Tuning a nanobody against a Dyella protein

The binder covers a patch of strands rich in valine and other small or nonpolar residues, together with the loops around it. The target is a carboxypeptidase-like regulatory domain-containing protein from an unclassified Dyella, and the binder is a nanobody that meets it with all three CDR loops.

Target sequence: MKSLLLIAAAVLLTTPAMAGESTGYIYGYADPSAQIVVVNEDTSAVIGVVAKPDGTYRADDLAPGHYAITEAGEHHAQRHLSVNAGKGSNVDLAGHKG

Starting nanobody: QVQLQESGGGTVQPGGSLKLSCSAAPESISSIFLMGWFRQAPGQEREFVAGIFSVLDLTYYADSVKGRFTISRDNAMNAVYLQMNSVKAEDTAVYYCAAKPWGERGTLTEGYDYWGQGTQVTVSS

Backbone model:
Amino acid sequence: MKSLLLIAAAVLLTTPAMAGESTGYIYGYADPSAQIVVVNEDTSAVIGVVAKPDGTYRADDLAPGHYAITEAGEHHAQRHLSVNAGKGSNVDLAGHKG
Amino acid sequence: QVQLQESGGGTVQPGGSLKLSCSAAPESISSIFLMGWFRQAPGQEREFVAGIFSVLDLTYYADSVKGRFTISRDNAMNAVYLQMNSVKAEDTAVYYCAAKPWGERGTLTEGYDYWGQGTQVTVSS
């Protein structure tokens, strides 16, 4: 096989390797429609997601690694967590505890 | 839909300071996720200098400029700045402003979709 297919397997980590066991996800509650920034601290990959009007959010297809996640807006602290292949990680960003 | 325009380039002595500005058109402010500065010296590849998120006070710097350059943003003006302090001859380059819209994947240093025309910075004795 030519290295194009292997580059496509590195680049094509885009196709068959995305079947779920190679990535994880982050989910939870944020302020309604909040903008959320997700940074892979190991690779510098960046993803922006937006919470739904009901406050639920989900960041999918995350390579395993160490992540920082932050809700945009005043008084939101950056949260840190590990993402593992095939697993979800729950992070509530809204901070509604009394 | 983002149009970027750099300004503030010029000649500066080694050890001096210069501030670059990048204006962005506001029509696409909700589509901006990450703003950055890049530079290209004659005969070299374009390289990342600094980046800032549109909605966070979170900044990133190339090692070669860390501690000397500061990126900042004025959200009301949809503009980004690069404060260049303690400049060196190696900082001589054309500096480009760039933007990555929401919804695009990439890294802090790659995958920028919109680019300005560039502004020349020359560090000379």
């Amino acid at each position: 096989m030519k290295s194009l297919l292997l580059i496509a397997a590195a680049v094509l980590l885009t196709t068959p390797a995305m079947a779920g066991e190679s990535t994880g996800y982050i989910y939870g509650y944020a302020d309604p429609s909040a903008q959320i920034v997700v940074v892979n601290e190991d690779t510098s990959a960046v993803i922006g997601v937006v919470a739904k009007p009901d406050g639920t959010y989900r960041a999918d297809d995350l390579a395993p690694g160490h992540y920082a996640i932050t809700e945009a807006g005043e008084h939101h602290a950056q949260r840190h967590l590990s993402v593992n292949a095939g697993k979800g990680s729950n992070v509530d960003l809204a901070g509604h505890k009394g | 839909q983002v149009q970027l325009q750099e300004s503030g380039g010029g000649t500066v002595q080694p050890g001096g300071s210069l501030k670059l500005s990048c204006s962005a058109a506001p029509e696409s402010i909700s589509s901006i996720f990450l703003m950055g500065w890049f530079r290209q010296a004659p005969g070299q590849e374009r390289e990342f200098v600094a980046g800032i998120f549109s909605v966070l006070d979170l900044t990133y710097y190339a090692d070669s400029v860390k501690g000397r350059f500061t990126i900042s943003r004025d959200n009301a003006m949809n503009a980004v700045y690069l404060q260049m302090n303690s400049v060196k001859a190696e900082d001589t380059a054309v500096y480009y402003c760039a933007a990555k819209p929401w919804g695009e994947r990439g890294t802090l240093t790659e995958g920028y979709d919109y680019w300005g025309q560039g502004t020349q910075v020359t560090v000379s004795s």

All structures and binding effects described here are computed, and none has been measured. Residues are numbered sequentially along each chain, not by an antibody scheme. Every mutation is in the binder, and each round is compared with the baseline, the best design up to that point.

Round 1. Binder Phe53 in CDR2 rests on target Val37, Val39 and Val46, while Thr107 in CDR3 lies against target Ser44 and Ala45. What happens on changing phenylalanine 53 to leucine and threonine 107 to aspartate? Result: The pair is predicted to diminish binding, and the starting design remains the baseline. The complex cannot be modelled reliably. Leucine may cover the valines less well, or aspartate may bring charge too close to the surface.

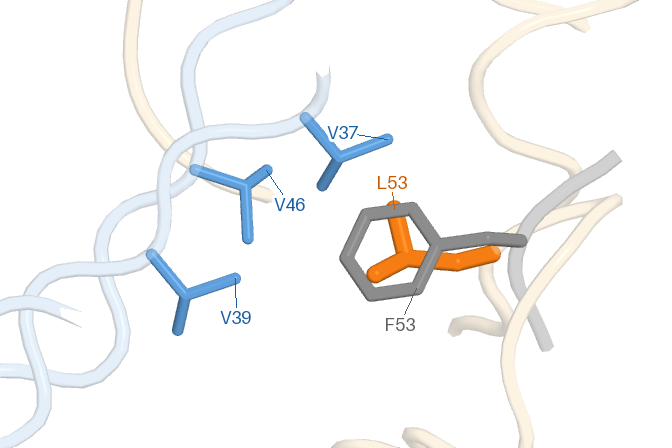
Phenylalanine 53 to leucine beside target Val37, Val39 and Val46, with the old side chain gray, the new one orange and the target blue. The close-ups each come from a single predicted structure, whose polar contacts are dashed; the text counts only contacts that most of the models share.

Round 2. Binder Leu108 in CDR3 forms a backbone-to-backbone hydrogen bond with target Ser44 and leans on Ser44 and Val46. How does leucine 108 to isoleucine fare? Result: Predicted affinity decreases, so the baseline stands. Ile108 keeps the same contacts, but others shift. Binder Tyr60 gains target Ser44, Trp102 trades target Val49 for Val37, Leu56 leaves target Ala72, and Arg105 loses its bond to target Asp61. The cost may lie in these distant changes.

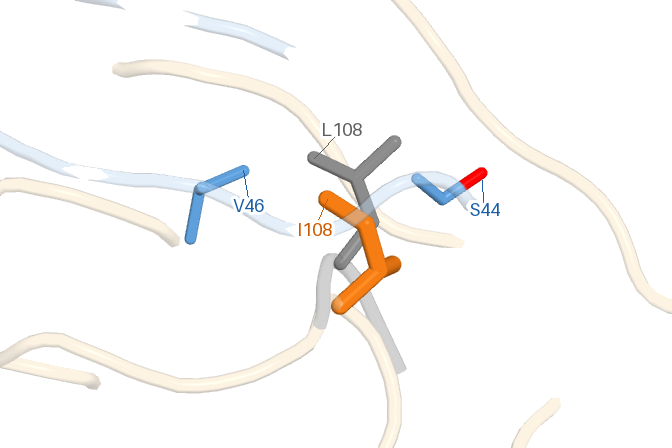
Leucine 108 to isoleucine, with target Ser44 and Val46.

Round 3. Binder Tyr60 in CDR2 only grazes target Val39, and Gly106 in CDR3 shares a backbone hydrogen bond with target Val46. What follows from tyrosine 60 to tryptophan plus glycine 106 to aspartate? Result: The predicted effect is strongly negative, and both are dropped. No dependable binding arrangement emerges. Aspartate could disturb the close backbone pairing, though the larger ring at 60 could also be responsible.

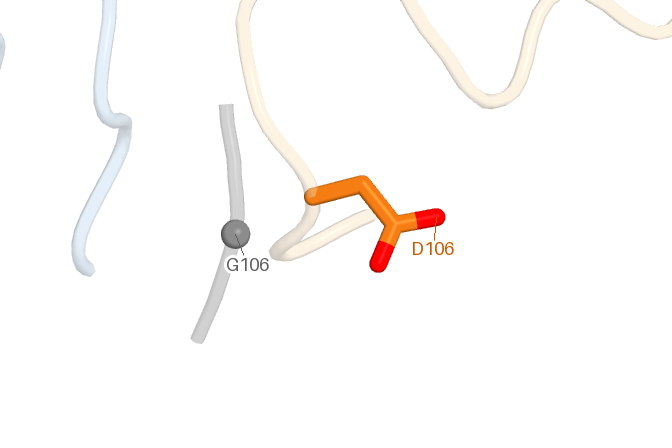
Glycine 106 to aspartate, with no target residue near enough to be drawn.

Round 4. Binder Leu56 in CDR2 sits against target Val37, Thr70 and Ala72. What does leucine 56 to isoleucine do? Result: It is predicted to boost binding and joins the baseline. Ile56 touches the same residues, while binder Trp102 loses contact with target Val49. Isoleucine branches closer to the backbone, which may fit these small side chains better, although the contacts alone show no gain.

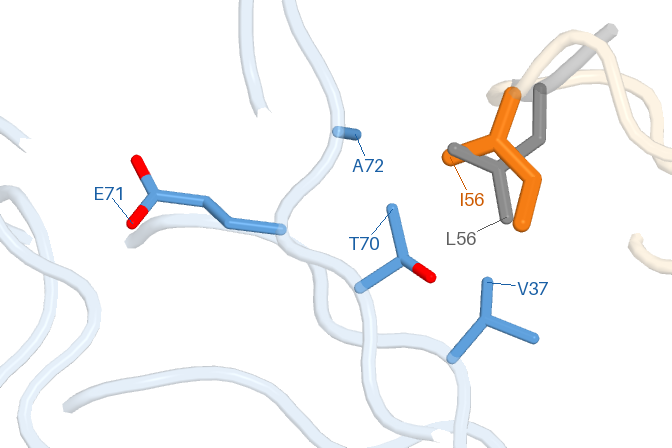
Leucine 56 to isoleucine, with target Val37, Thr70, Glu71 and Ala72.

Round 5. Binder Tyr60 makes only glancing contact with target Val39. What is the effect of tyrosine 60 to glutamate? Result: The variant scores far below the baseline and is discarded. Its placement on the target is uncertain. The slight original contact does not explain so large a loss; tyrosine may support the neighbouring binder loops, or negative charge may be unwelcome here.

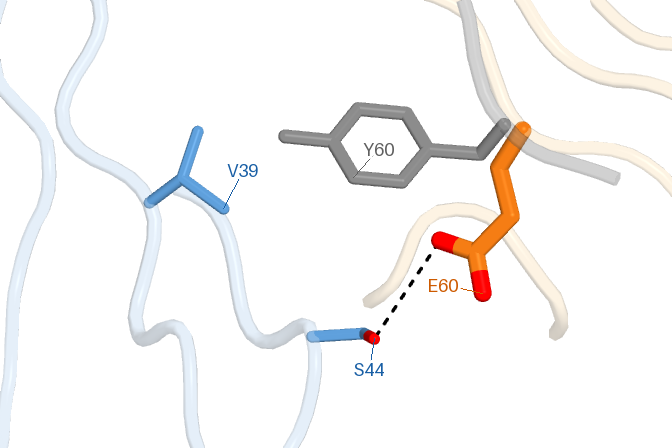
Tyrosine 60 to glutamate, with target Val39 and Ser44.

Round 6. Binder Leu108 still bonds to the backbone of target Ser44 and touches Ser44 and Val46. How does leucine 108 to isoleucine fare with Ile56 present? Result: This design is predicted to bind more tightly and becomes the baseline. Ile108 retains those contacts, and the distant shifts of round 2 do not recur. The mutation's value seems to depend on the rest of the binder, perhaps because Ile56 steadies the fit.

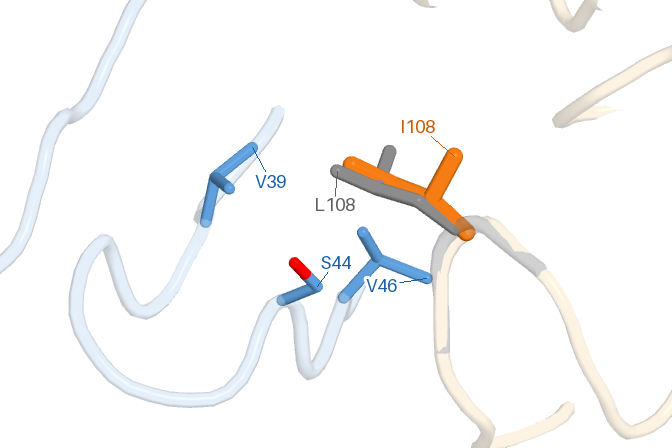
Leucine 108 to isoleucine, with target Val39, Ser44 and Val46.

Round 7. Binder Ile56 nestles against target Val37, Thr70 and Ala72. What comes of isoleucine 56 to phenylalanine? Result: Predicted affinity decreases sharply, so Ile56 stays. The modelling gives no trustworthy complex. Phenylalanine is also hydrophobic, but its rigid ring is probably too large for a site that accommodates leucine or isoleucine.

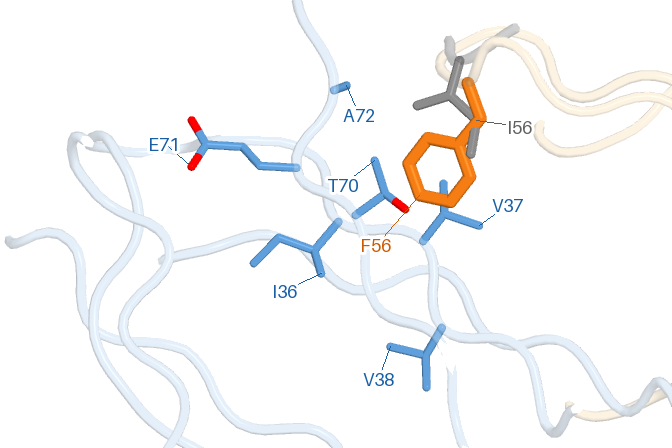
Isoleucine 56 to phenylalanine, overlaid on the earlier design's pose, with target Ile36, Val37, Val38, Thr70, Glu71 and Ala72.

Round 8. Binder Gly106 pairs its backbone with that of target Val46. How does glycine 106 to alanine compare? Result: The variant is predicted to bind more weakly, and glycine is kept. The hydrogen bond survives, but binder Lys100 loses touch with Val46. Glycine allows backbone shapes that other residues resist, so even a methyl group may strain or crowd this loop.

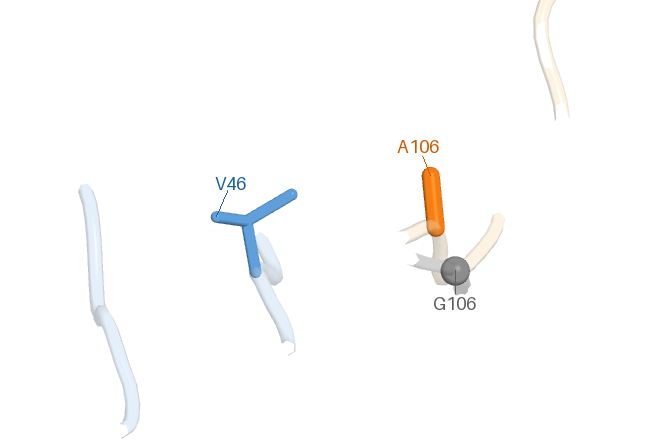
Glycine 106 to alanine, with target Val46.

Round 9. In CDR3, binder Lys100 lies against target Val46, which Glu104 just brushes. What happens with lysine 100 to isoleucine and glutamate 104 to arginine? Result: The predicted effect is positive, and both enter the baseline. Neither new residue touches the target consistently, so contacts do not explain the gain. Loop shape or charge distribution may improve, and neither mutation can be credited alone.

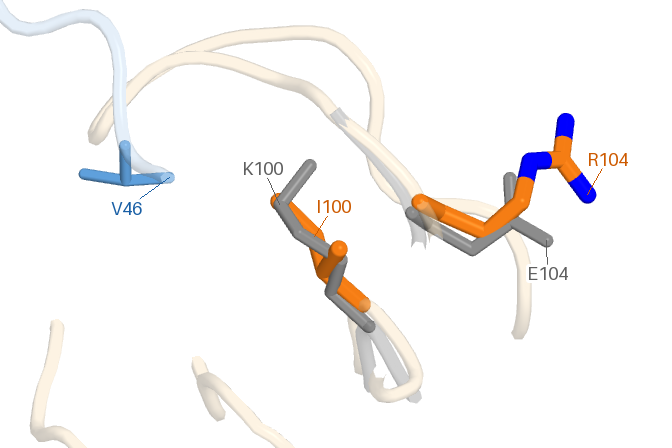
Lysine 100 to isoleucine and glutamate 104 to arginine, with target Val46.

Round 10. Binder Leu58 in CDR2 skims target Gln78. Arg105 in CDR3 rests on target Ile47 and hydrogen bonds to the backbone of target Asp60 and Asp61. What do leucine 58 to isoleucine and arginine 105 to glutamate do? Result: Together they score below the baseline and are set aside. Ile58 still skims Gln78, but Glu105 has no lasting contact. Position 105 is the likelier cause, since glutamate cannot donate those bonds and brings negative charge toward the aspartates.

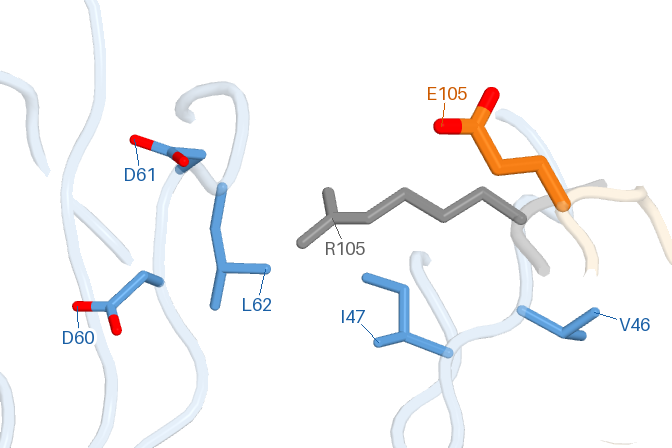
Arginine 105 to glutamate, with target Val46, Ile47, Asp60, Asp61 and Leu62.

Round 11. Binder Arg105 links target Ile47 with the backbone of Asp60 and Asp61. What is the effect of arginine 105 to lysine? Result: This mutation is predicted to diminish binding, so arginine remains. Lys105 bonds to the Asp61 backbone but loses Asp60 and Ile47. Positive charge alone appears insufficient; arginine's broad, flat tip can donate hydrogen bonds in more directions.

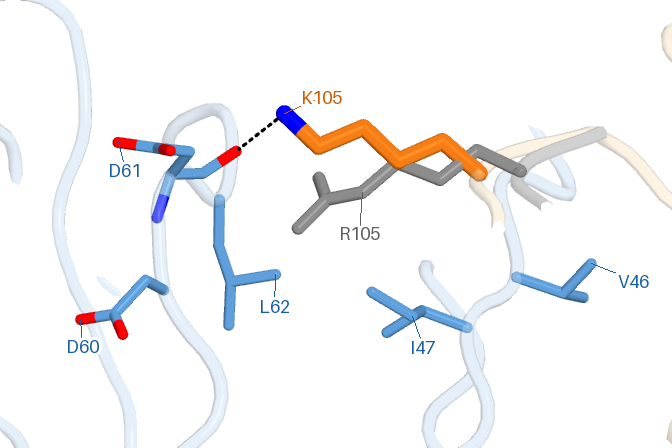
Arginine 105 to lysine, with target Val46, Ile47, Asp60, Asp61 and Leu62.

Round 12. Binder Phe33 in CDR1 covers target Val37, Val46, Ile47 and Gly48, and Thr107 meets target Ser44 and Ala45. How do phenylalanine 33 to methionine and threonine 107 to asparagine fare? Result: Predicted affinity is about unchanged, and neither is adopted. Met33 keeps only Val46 and Ile47. Asn107 keeps Ser44, loses Ala45 and bonds to the backbone of target Thr43. Binder Leu58 settles against target Gln78, while Val55 leaves target Gln35. Gains and losses may cancel.

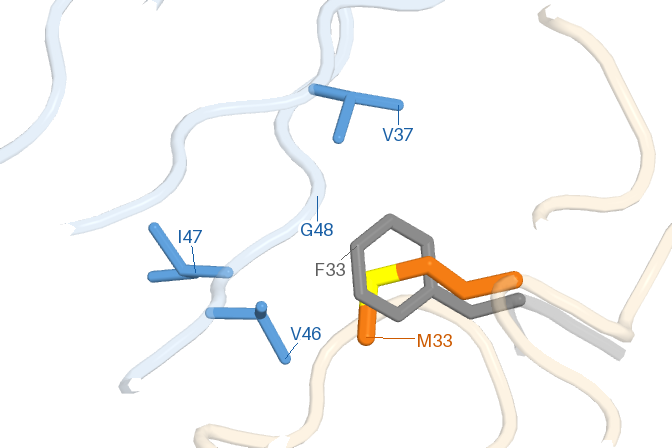
Phenylalanine 33 to methionine, with target Val37, Val46, Ile47 and Gly48.

Round 13. Binder Phe33 spans target Val37, Val46, Ile47 and Gly48, while Leu58 lightly touches target Gln78. What follows from phenylalanine 33 to leucine and leucine 58 to lysine? Result: The pair scores above the baseline and is carried forward. Both residues keep their predecessors' contacts. In addition, the backbone of binder Ser30 bonds to target Gln35, and binder Leu34 reaches target Val46. The smaller Leu33 may let CDR1 sit closer, and lysine may suit the interface rim, but their shares cannot be separated.

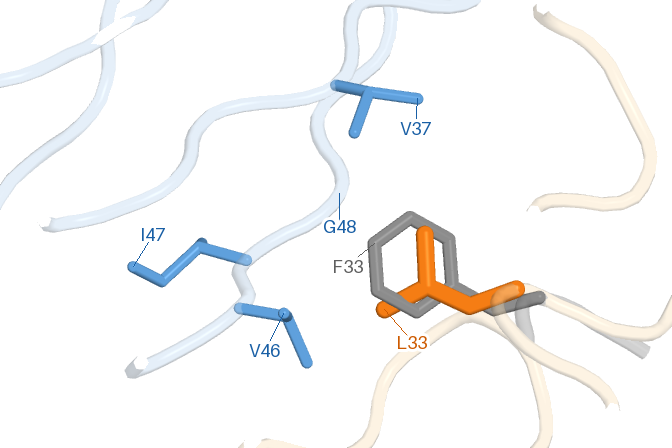
Phenylalanine 33 to leucine, with target Val37, Val46, Ile47 and Gly48.

Round 14. Binder Trp102 in CDR3 now lies across target Gln35, Val37, Gly48 and Val50. What does tryptophan 102 to tyrosine do? Result: Predicted affinity decreases, and tryptophan stays. Tyr102 loses Val37, gains Val49 and hydrogen bonds to the backbone of target Ile36 and Val49. The new bonds apparently do not replace the larger ring's nonpolar coverage, perhaps because polar groups must shed water to form them.

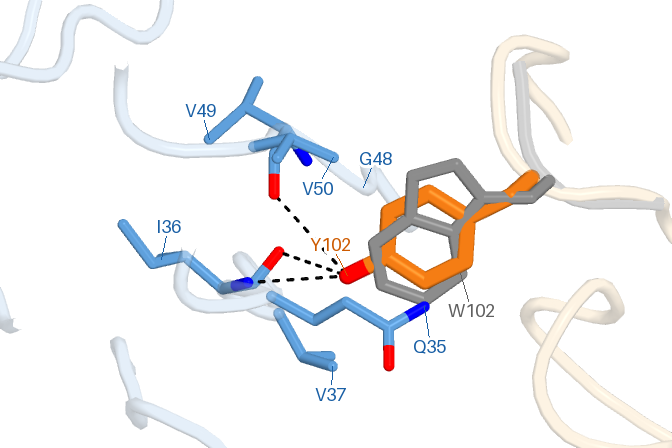
Tryptophan 102 to tyrosine, with target Gln35, Ile36, Val37, Gly48, Val49 and Val50.

Round 15. In CDR2, binder Val55 now touches target Gln35 and Ala72, and Ile56 touches target Val37, Thr70 and Ala72. What comes of valine 55 to isoleucine with isoleucine 56 to valine? Result: The predicted effect is negative, leaving the baseline in place. Ile55 adds a contact with Val37, and Val56 keeps the same partners. Valine may fill its site less completely, or Ile55 may crowd the loop; the contacts do not settle it.

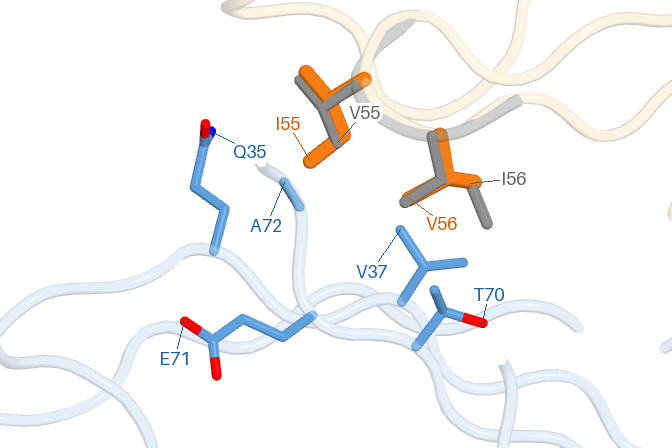
Valine 55 to isoleucine and isoleucine 56 to valine, with target Gln35, Val37, Thr70, Glu71 and Ala72.

Round 16. Binder Thr107 rests against target Ser44 and Ala45. How does threonine 107 to serine compare? Result: It scores about level with the baseline, which keeps threonine. Ser107 only brushes target Ser44, Ala45 and Val46, and binder Leu34 loses Val46. Threonine's methyl group seems to contribute little.

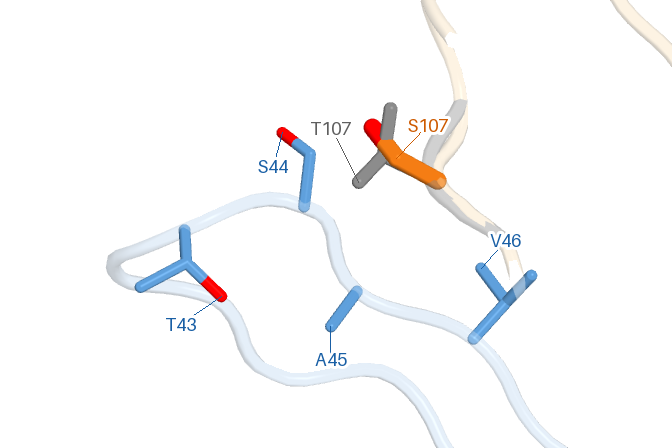
Threonine 107 to serine, with target Thr43, Ser44, Ala45 and Val46.

Round 17. Binder Arg105 leans on target Ile47 while bonding to the backbone of Asp60 and Asp61. What happens with arginine 105 to tyrosine? Result: The variant is predicted to bind more weakly and is not kept. Tyr105 preserves the Ile47 contact but loses the hydrogen bonds. Taken with the lysine result, this suggests that the position benefits from both nonpolar contact and backbone bonding.

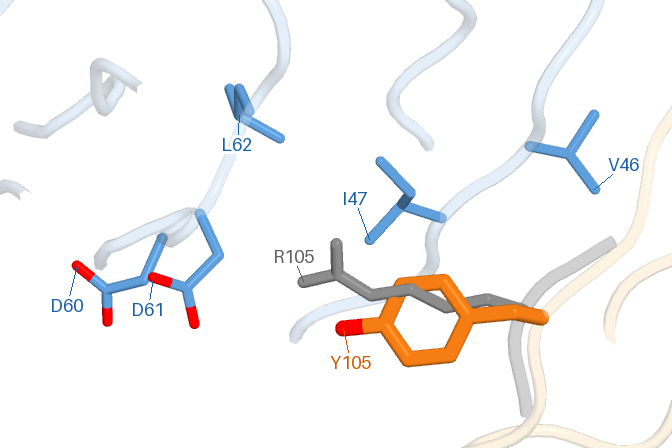
Arginine 105 to tyrosine, with target Val46, Ile47, Asp60, Asp61 and Leu62.

Round 18. Binder Met35 in CDR1 has no persistent contact with the target. What is the effect of methionine 35 to valine? Result: The predicted effect is roughly neutral, and methionine is retained. Val35 also stays clear of the target, which probably explains why it matters so little.

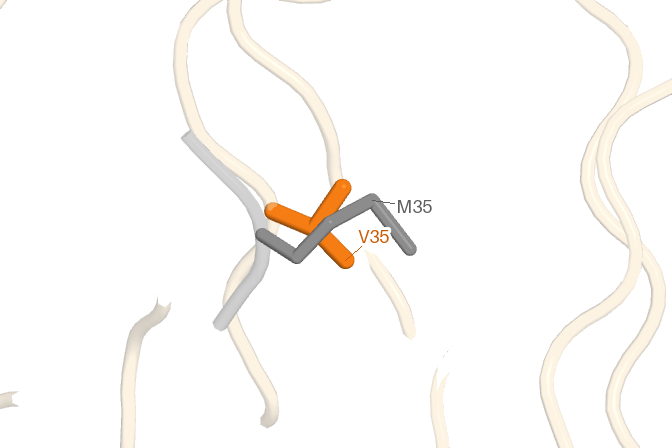
Methionine 35 to valine, with no target residue near enough to be drawn.

The best design overall is the baseline from round 13, carrying Leu33, Ile56, Lys58, Ile100, Arg104 and Ile108. It scores far above the starting nanobody, and its interface is modelled with confidence.

Final nanobody: QVQLQESGGGTVQPGGSLKLSCSAAPESISSILLMGWFRQAPGQEREFVAGIFSVIDKTYYADSVKGRFTISRDNAMNAVYLQMNSVKAEDTAVYYCAAIPWGRRGTITEGYDYWGQGTQVTVSS

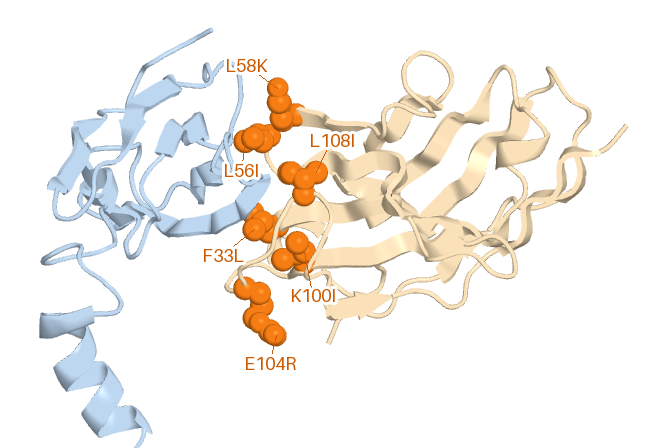
The whole final complex, with the target pale blue, the binder pale orange and side chains that differ from the start as orange spheres.

Against this target, the predictions favor well-fitted nonpolar side chains over the strand surface around Val37 and Val46. In the binder, Leu33, Leu34, Phe53, Val55, Ile56, Trp102 and Ile108 provide that cover. Shape matters: position 56 does best with isoleucine, and position 102 prefers tryptophan to tyrosine. Isoleucine at 108 is favored only once Ile56 is present.

The predictions also favor hydrogen bonds to the target's backbone. Binder Gly106 and Ile108 pair with target Val46 and Ser44, and Arg105 reaches target Asp60 and Asp61 while resting on Ile47. Binder position 107 appears to tolerate small, uncharged polar residues. Leu33 with Lys58, and Ile100 with Arg104, are supported only as pairs.

The changes to avoid, on these predictions, are a bulky ring at binder position 56, even a small side chain at 106, replacement of Arg105, and glutamate in place of Tyr60. Every variant that introduces an acidic residue scores lower, although most carry a second mutation that could share the blame.